Designing a minibinder for the chaperone SecB

Target, the protein-export chaperone SecB from Leuconostoc mesenteroides: MAKPSAFQFSNPILEKISFNLNDNPELETGKLSLKFGTTDFEDDGSGGKSAKARLIISNEDTELTNPKEQLPYEFSVTYTAVFHWSSSDISDDQASKLLYVNGQALLLSYFRPIINTVVRASGAPNFNLPFIDFRDDGPIEKLKNKNNQ

Starting design, a 90-residue minibinder: SKKTLKFGDSEIEYIEDIYDENGELVASKYIAKLNMEDKEELIEYIREKAGDNPFIEALIERLEEAEDQEEFQGIAGDLIYAFLYQMEQQ

This is the structural model for those sequences.
Amino acid sequence: MAKPSAFQFSNPILEKISFNLNDNPELETGKLSLKFGTTDFEDDGSGGKSAKARLIISNEDTELTNPKEQLPYEFSVTYTAVFHWSSSDISDDQASKLLYVNGQALLLSYFRPIINTVVRASGAPNFNLPFIDFRDDGPIEKLKNKNNQ
Amino acid sequence: SKKTLKFGDSEIEYIEDIYDENGELVASKYIAKLNMEDKEELIEYIREKAGDNPFIEALIERLEEAEDQEEFQGIAGDLIYAFLYQMEQQ
Repeated sequence: MAKPSAFQFSNPILEKISFNLNDNPELETGKLSLKFGTTDFEDDGSGGKSAKARLIISNEDTELTNPKEQLPYEFSVTYTAVFHWSSSDISDDQASKLLYVNGQALLLSYFRPIINTVVRASGAPNFNLPFIDFRDDGPIEKLKNKNNQ
Repeated sequence: SKKTLKFGDSEIEYIEDIYDENGELVASKYIAKLNMEDKEELIEYIREKAGDNPFIEALIERLEEAEDQEEFQGIAGDLIYAFLYQMEQQ
């Protein structure tokens, strides 16, 4: 059973942000790309392991022929954080799952106020990203089964 | 298709699925129908059930810093998602 209490991490860092307002800010934001990954897990010299997690969120779409006319703006935002955990409390497999689910949720939560601030400052309509369940049988589906819906 | 679910006094509403270029399902979008006025109640509920979870506590801190209702709802969703995953692991 996973022991999330064995994790330690610093506040996520905004590693990169780009934002360019286009001529038609009233358009819909378009397709979002969300890319999450971690470095290889490395010994941290104290009996534990560490990894850097990265979440990139963007509406840039290289398949669009004329993005300046098809998107209200083009952005890319990268958040990272370094995570540490005790190898005696958490296996690599458990750590990978916790980083993928909880780590990604944490990074997404940092993304929201940054992009909202930038979009609002540009005068474009508010951008609100609903939360995302990255699994087709994720926690929401299991909650549904428990409630006998 | 997915439907609205109860979570404590709040509801989680399905919005849409996200597919890749091959038509395979990669994620689903949800919204937590929560008002900022209910923040303390949500936090109390989650802390009681979650136990010692630094991801949960960090997300609670993010939630407390939300500046408006839309930002609050997004971060509340992130928190609920992480919490439900923890409950799944028990």

The binder's second strand pairs with the target strand around Phe131 and Asp133. Its second helix lies against target Phe7, Phe9 and Phe83, and its third follows the target's helical surface from Lys97 to Pro113. All structures and outcomes here are computed predictions, with no experimental check. Every mutation is made in the binder, on the best design so far.

Mutant 1. How does Y30F/L59D/E67Q stack up against the starting design? Prediction: far behind it. Without its hydroxyl, strand residue 30 still packs on target Phe131, but loses their backbone hydrogen bond and its contacts with target Asp133 and Ile140. Asp59 gives up leucine's packing on target Ala105 and Leu106, a nonpolar patch that probably suits a charge poorly. Loop residue 67 was marginal anyway. The whole binder shifts.

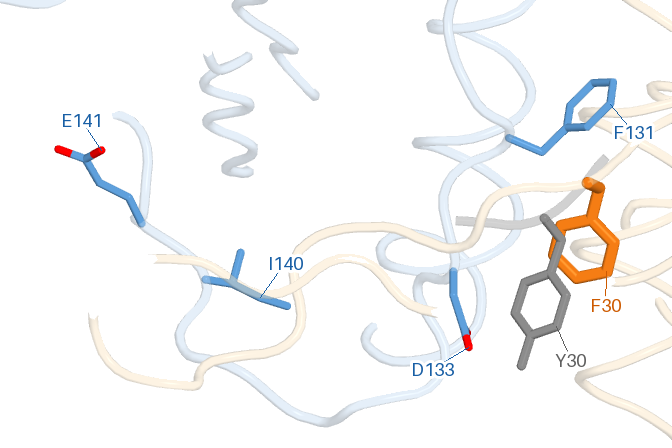
Y30F near target Phe131, Asp133 and Ile140, with the old side chain gray, the new one orange and target residues blue. Dashes in these pictures mark polar contacts in a single prediction; the text follows the consensus of the predictions, so the two can differ.

Mutant 2. Is Y30K/R62H/Y85F bad news for binding? Prediction: yes, binding suffers badly. No reliable pose emerges, so only the old contacts offer clues. Lysine replaces the ring lying on target Phe131, histidine shortens the side chain reaching target Ser109 and Tyr110, and Phe85 removes a hydroxyl near target Lys97 and Val101. Any of these could contribute.

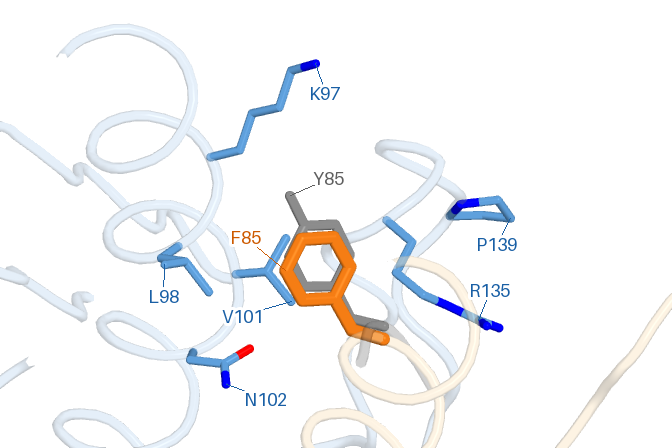
Y85F near target Lys97, Leu98, Val101 and Pro139.

Mutant 3. After D78Y/Y81E, does the binder attach better than before? Prediction: no, far less well, and its placement is uncertain. In the third helix, tyrosine cannot reproduce Asp78's salt bridge with target Arg112. Glu81 brings a negative charge where a ring packed on target Val101, Phe131 and the acidic Asp133. Both swaps look chemically mismatched.

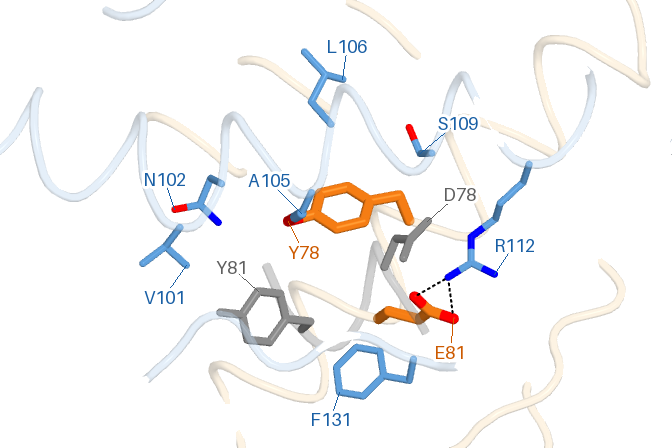
D78Y/Y81E near target Val101, Ser109, Arg112 and Phe131.

Mutant 4. Is F55M/E88D a stronger or weaker binder than the best design so far? Prediction: much weaker. Met55 keeps touching target Phe7, Phe9 and Phe83, but a flexible chain may fit this aromatic cluster less snugly than a ring. Asp88, shorter than glutamate, loses the salt bridges to target Arg135 and Lys142. The binder also changes position.

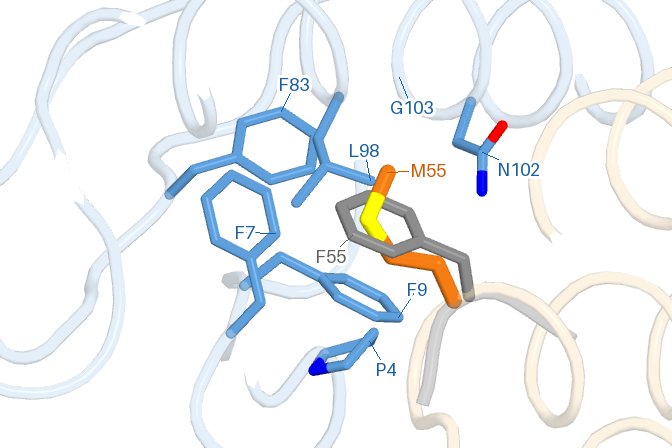
F55M near target Phe7, Phe9, Phe83 and Asn102.

Mutant 5. How does I31L/E71R/I75R compare with the best design so far? Prediction: far behind it, with no dependable pose. Strand residue Ile31 only grazed target Phe131, while Glu71 and Ile75 in the third helix packed on target Pro113 and Ser109. Arginines here plausibly repel target Arg112 and Arg120.

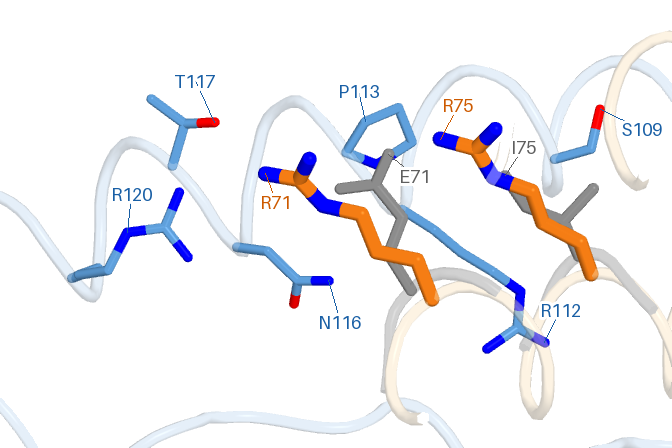
E71R/I75R near target Ser109, Arg112, Pro113 and Arg120.

Mutant 6. Does R62E/Y81F spell trouble for binding? Prediction: yes, a large loss. Glu62 reverses the charge that lay against target Ser109 and Tyr110. Phe81 keeps the ring that packed on target Val101 and Phe131 but lacks its polar tip. Without a trustworthy pose, the cause stays open.

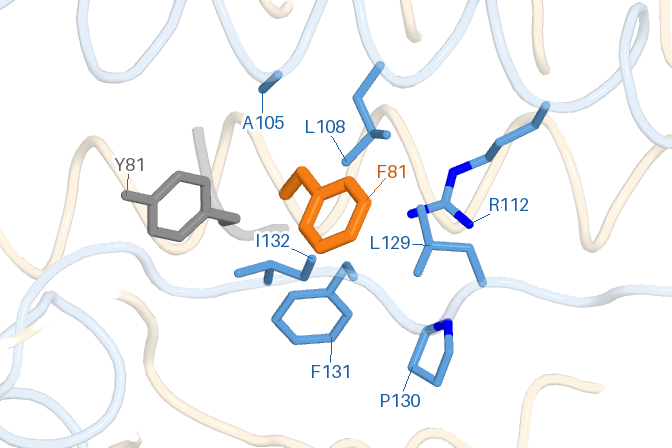
Y81F laid onto the earlier design's pose, near target Ala105, Leu108 and Phe131.

Mutant 7. Does Y85E/E88D make the binder attach better? Prediction: no, much less well. Tyr85, late in the third helix, covered target Lys97, Leu98, Val101 and Pro139. Glutamate retains only Val101 and sits close to target Asp133, where like charges probably repel. Asp88 again loses the salt bridges.

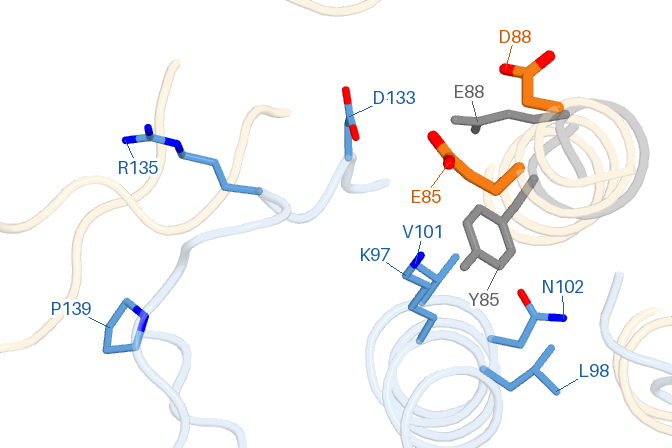
Y85E/E88D near target Val101, Asp133, Arg135 and Pro139.

Mutant 8. Is P54A/F55Y stronger or weaker than the best design so far? Prediction: far weaker, with no convincing placement. Pro54 opened the second helix against target Pro4, Ser5, Phe7 and Phe9. Alanine offers less surface and rigidity, while Tyr55 adds a hydroxyl that the neighbouring aromatic cluster may accommodate poorly.

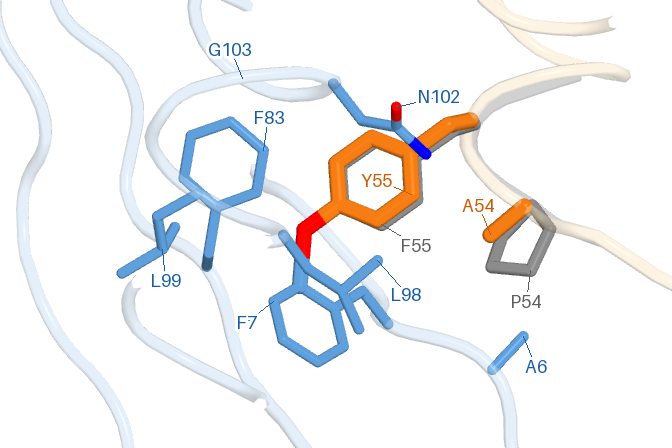
P54A/F55Y near target Phe7, Phe83 and Asn102.

Mutant 9. Where does L59R/E70R/Y85F stand against the best design so far? Prediction: far behind, and the pose is unresolved. Arg59, like the earlier aspartate, puts charge where leucine met target Ala105 and Leu106. Arg70 adds positive charge at a position skimming target Asn126 and Asn128. Phe85 again comes with other mutations, so its own effect is unknown.

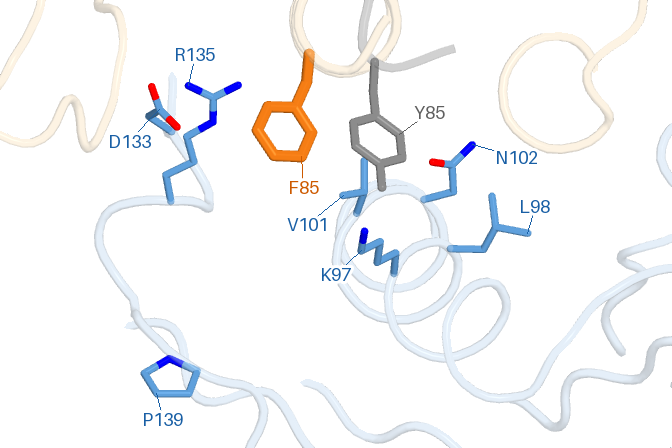
Y85F near target Lys97, Val101 and Pro139.

Mutant 10. Is A27G/E71D/A82V bad news for binding? Prediction: no, good news, as binding rises. Asp71 keeps its contact with target Pro113 and adds a hydrogen bond to target Asn116. The larger Val82 packs on target Asn102, which alanine only brushed, while Gly27 loosens the strand's contact with target Phe134. Binder Glu70 gains a salt bridge to target Arg120 and a hydrogen bond to target Asn126. These polar links may explain the gain, though no mutation is isolated. All three carry forward.

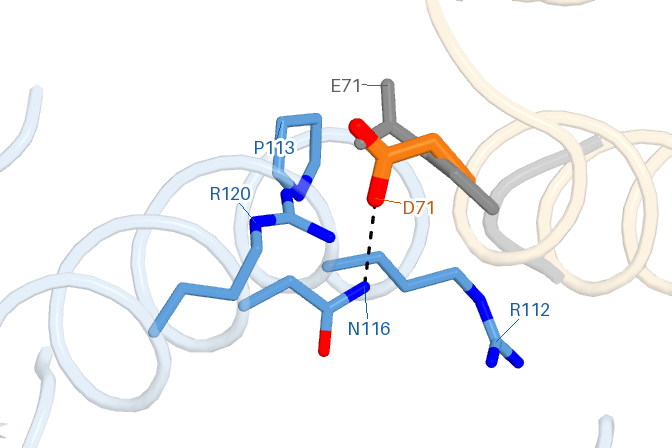
E71D near target Pro113, Asn116 and Arg120.

Mutant 11. After F55M/A58E, does the binder hold on better? Prediction: no, far less well. Met55 stays in the aromatic cluster, and Glu58 reaches target Leu106 and hydrogen-bonds to target Tyr110. However, binder Pro54 leaves target Phe9, and binder Glu70 loses its salt bridge. Those losses, or the cost of partly burying a charge, may outweigh the new contacts.

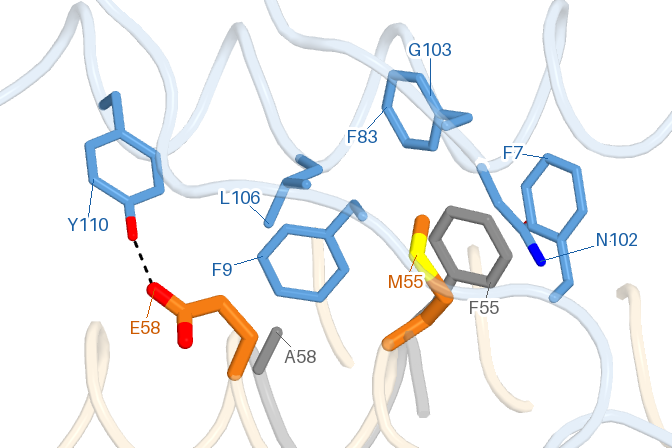
F55M/A58E near target Phe9, Leu106 and Tyr110.

Mutant 12. Is V26M/F55Y/D68Q a stronger or weaker binder than the best design so far? Prediction: weaker. Tyr55 keeps phenylalanine's partners, but binder Pro54 and Leu59 come off target Phe9 and Leu106. In the loop, neutral Gln68 merely packs on target Arg120, and binder Asp71 takes over the salt bridge, perhaps softening the loss. Met26 drops valine's faint strand contacts.

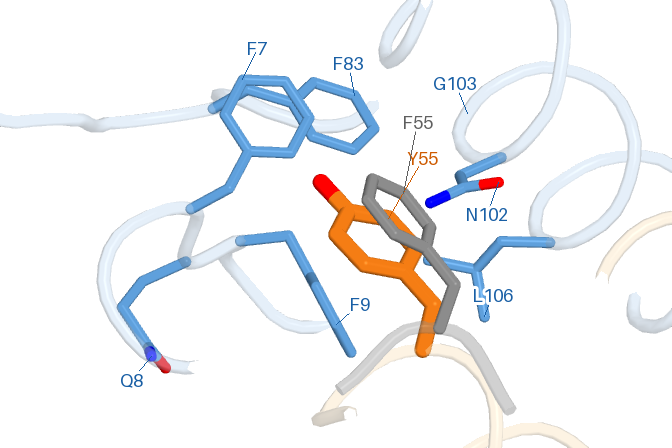
F55Y near target Phe7, Phe9 and Phe83.

Mutant 13. How does P54A/F55Y stack up on the current background? Prediction: far behind the best design so far. This time a pose is available. Tyr55 occupies the cluster, but Ala54 hardly reaches target Ser5 and Phe9, suggesting that proline's ring supplies useful packing. Farther off, binder Asp78 loses its hydrogen bond to the backbone of target Ser109.

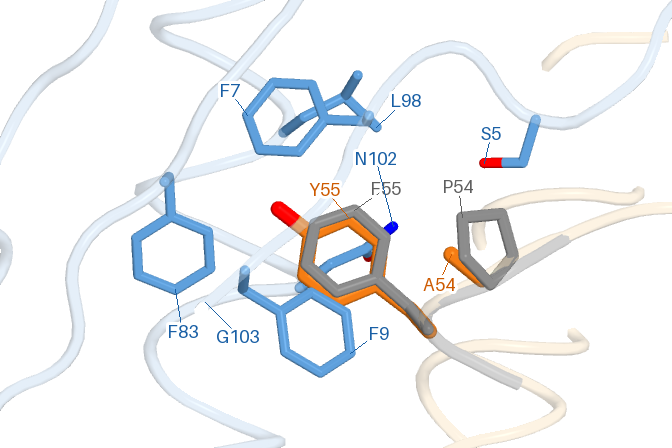
P54A/F55Y near target Ser5, Phe7, Phe9 and Phe83.

Mutant 14. Does L25V/Y30L/V82M hurt binding? Prediction: yes, severely. Leu30 touches target Phe131 but loses the backbone hydrogen bond and the packing on target Asp133, much as Phe30 did. Tyrosine may therefore help seat the strand. Met82 keeps valine's contact with target Asn102, and loop residue 25 has no lasting contact before or after.

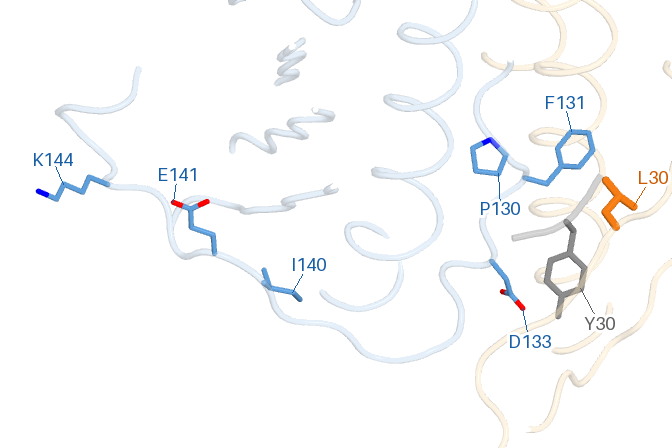
Y30L near target Phe131, Asp133 and Ile140.

Mutant 15. Does the binder attach better after K29H/E70D/G77I? Prediction: no, less well. His29 loses the strand's packing on target Pro130. The shorter Asp70 preserves the salt bridge to target Arg120 and the hydrogen bond to target Asn126, but no longer packs on the latter. Ile77 adds contact with target Phe131, apparently too little to compensate.

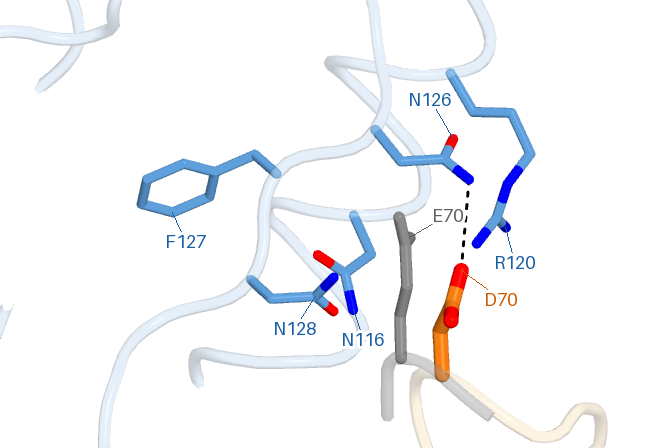
E70D near target Arg120, Asn126 and Asn128.

Mutant 16. Is Y30H/F55L stronger or weaker than the best design so far? Prediction: much weaker, with no reliable pose. Histidine puts a smaller, more polar ring against target Phe131, and leucine removes the ring facing target Phe7, Phe9 and Phe83. Two separate anchors may be loosened at once.

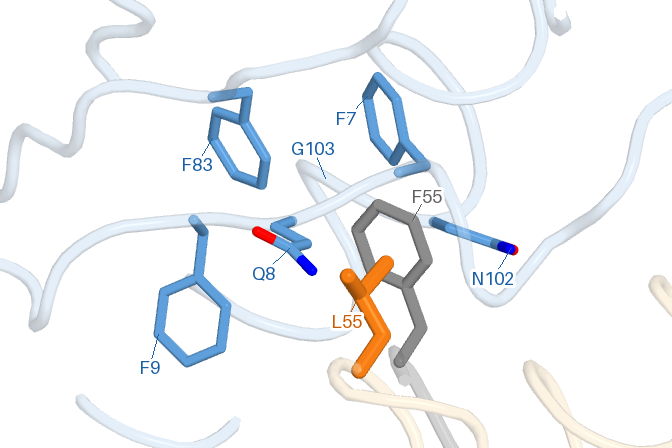
F55L near target Phe7, Phe9 and Phe83.

Mutant 17. How does N35P/Q73E compare with the best design so far? Prediction: ahead of it. Neither new residue makes a lasting target contact, and Gln73 in the third helix only skimmed target Asn128. Binder Phe55 regains contact with target Gly103, but the contacts hardly explain the gain. Proline may stiffen its loop, and glutamate may suit the nearby target arginines. Both mutations carry forward.

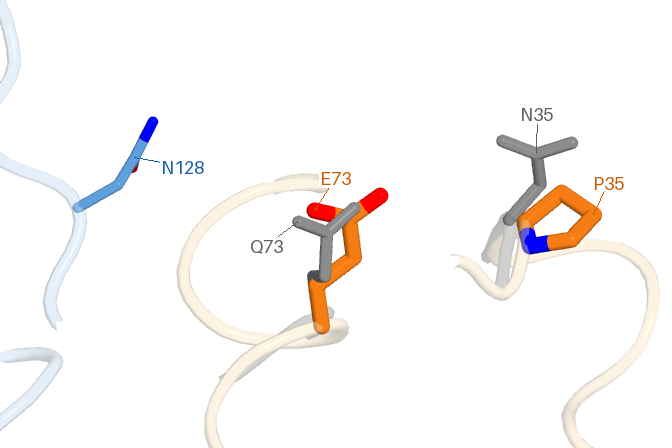
N35P/Q73E, with target Asn128 shown.

Mutant 18. Is L25K/F55T/V82F bad news for binding? Prediction: yes, binding falls sharply. Lys25 adds a salt bridge to target Asp136, and Phe82 extends to target Ala105. Small, polar Thr55, however, leaves target Phe7 and Phe83 and scarcely meets Phe9, while binder Pro54 and Leu59 also lose packing. Vacating the aromatic cluster is the likeliest cost.

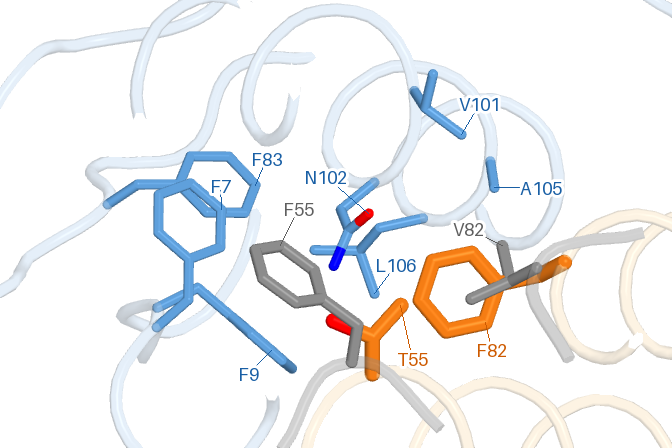
F55T/V82F near target Phe7, Phe9, Phe83 and Ala105.

Mutant 19. After D9A/R62M/G77Q, does the binder attach better than before? Prediction: no, far less well, and its placement is uncertain. Loop residue Asp9 had no lasting contact. Met62 removes the charged group from a side chain lying on target Tyr110, and Gln77 adds bulk where glycine sat close to target Phe131. The contacts do not settle which matters.

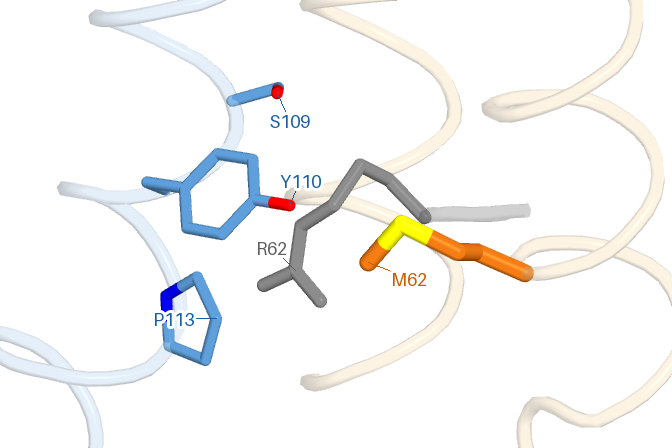
R62M laid onto the earlier design's pose, near target Ser109, Tyr110 and Pro113.

The best design overall is mutant 17, carrying A27G/N35P/E71D/Q73E/A82V. Its modelled interface is confident, and it is predicted to bind far better than the starting design.

Final design: SKKTLKFGDSEIEYIEDIYDENGELVGSKYIAKLPMEDKEELIEYIREKAGDNPFIEALIERLEEAEDQEDFEGIAGDLIYVFLYQMEQQ

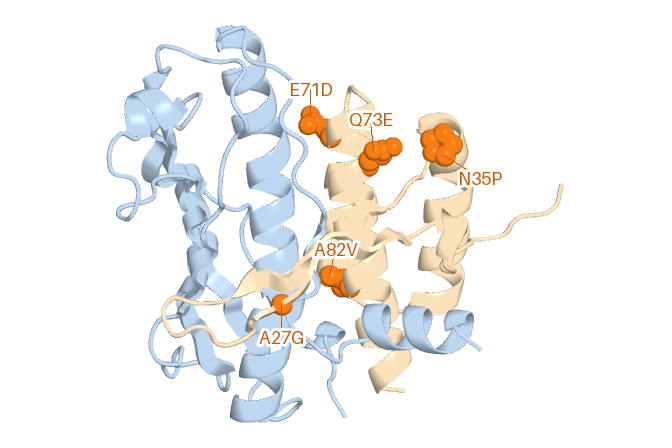
The final complex, with the target pale blue, the binder pale orange and side chains that differ from the start as orange spheres.

What does this target want? Since mutations always come in groups, each preference is an inference. In the binder's second helix, the predictions favor Pro54 and Phe55 against target Phe7, Phe9 and Phe83, a nonpolar Leu59 on target Leu106, and Arg62 on target Tyr110. In the strand, they favor Tyr30, paired with target Phe131 through the backbone.

Along the binder's third helix and the loop before it, they favor acidic side chains: Asp68 for target Arg120, Glu70 for target Asn126, Asp71 for target Asn116 and Asp78 for target Arg112. Farther along, they favor Tyr81 and Tyr85 over target Val101, with a compact Val82 at target Asn102.

The predictions argue against replacing the binder's aromatic anchors, even with similar residues, against charges at binder positions 58, 59, 81 and 85, and against arginines facing the target's own. An added hydrogen bond or salt bridge does not appear to make up for disturbed packing in the aromatic cluster.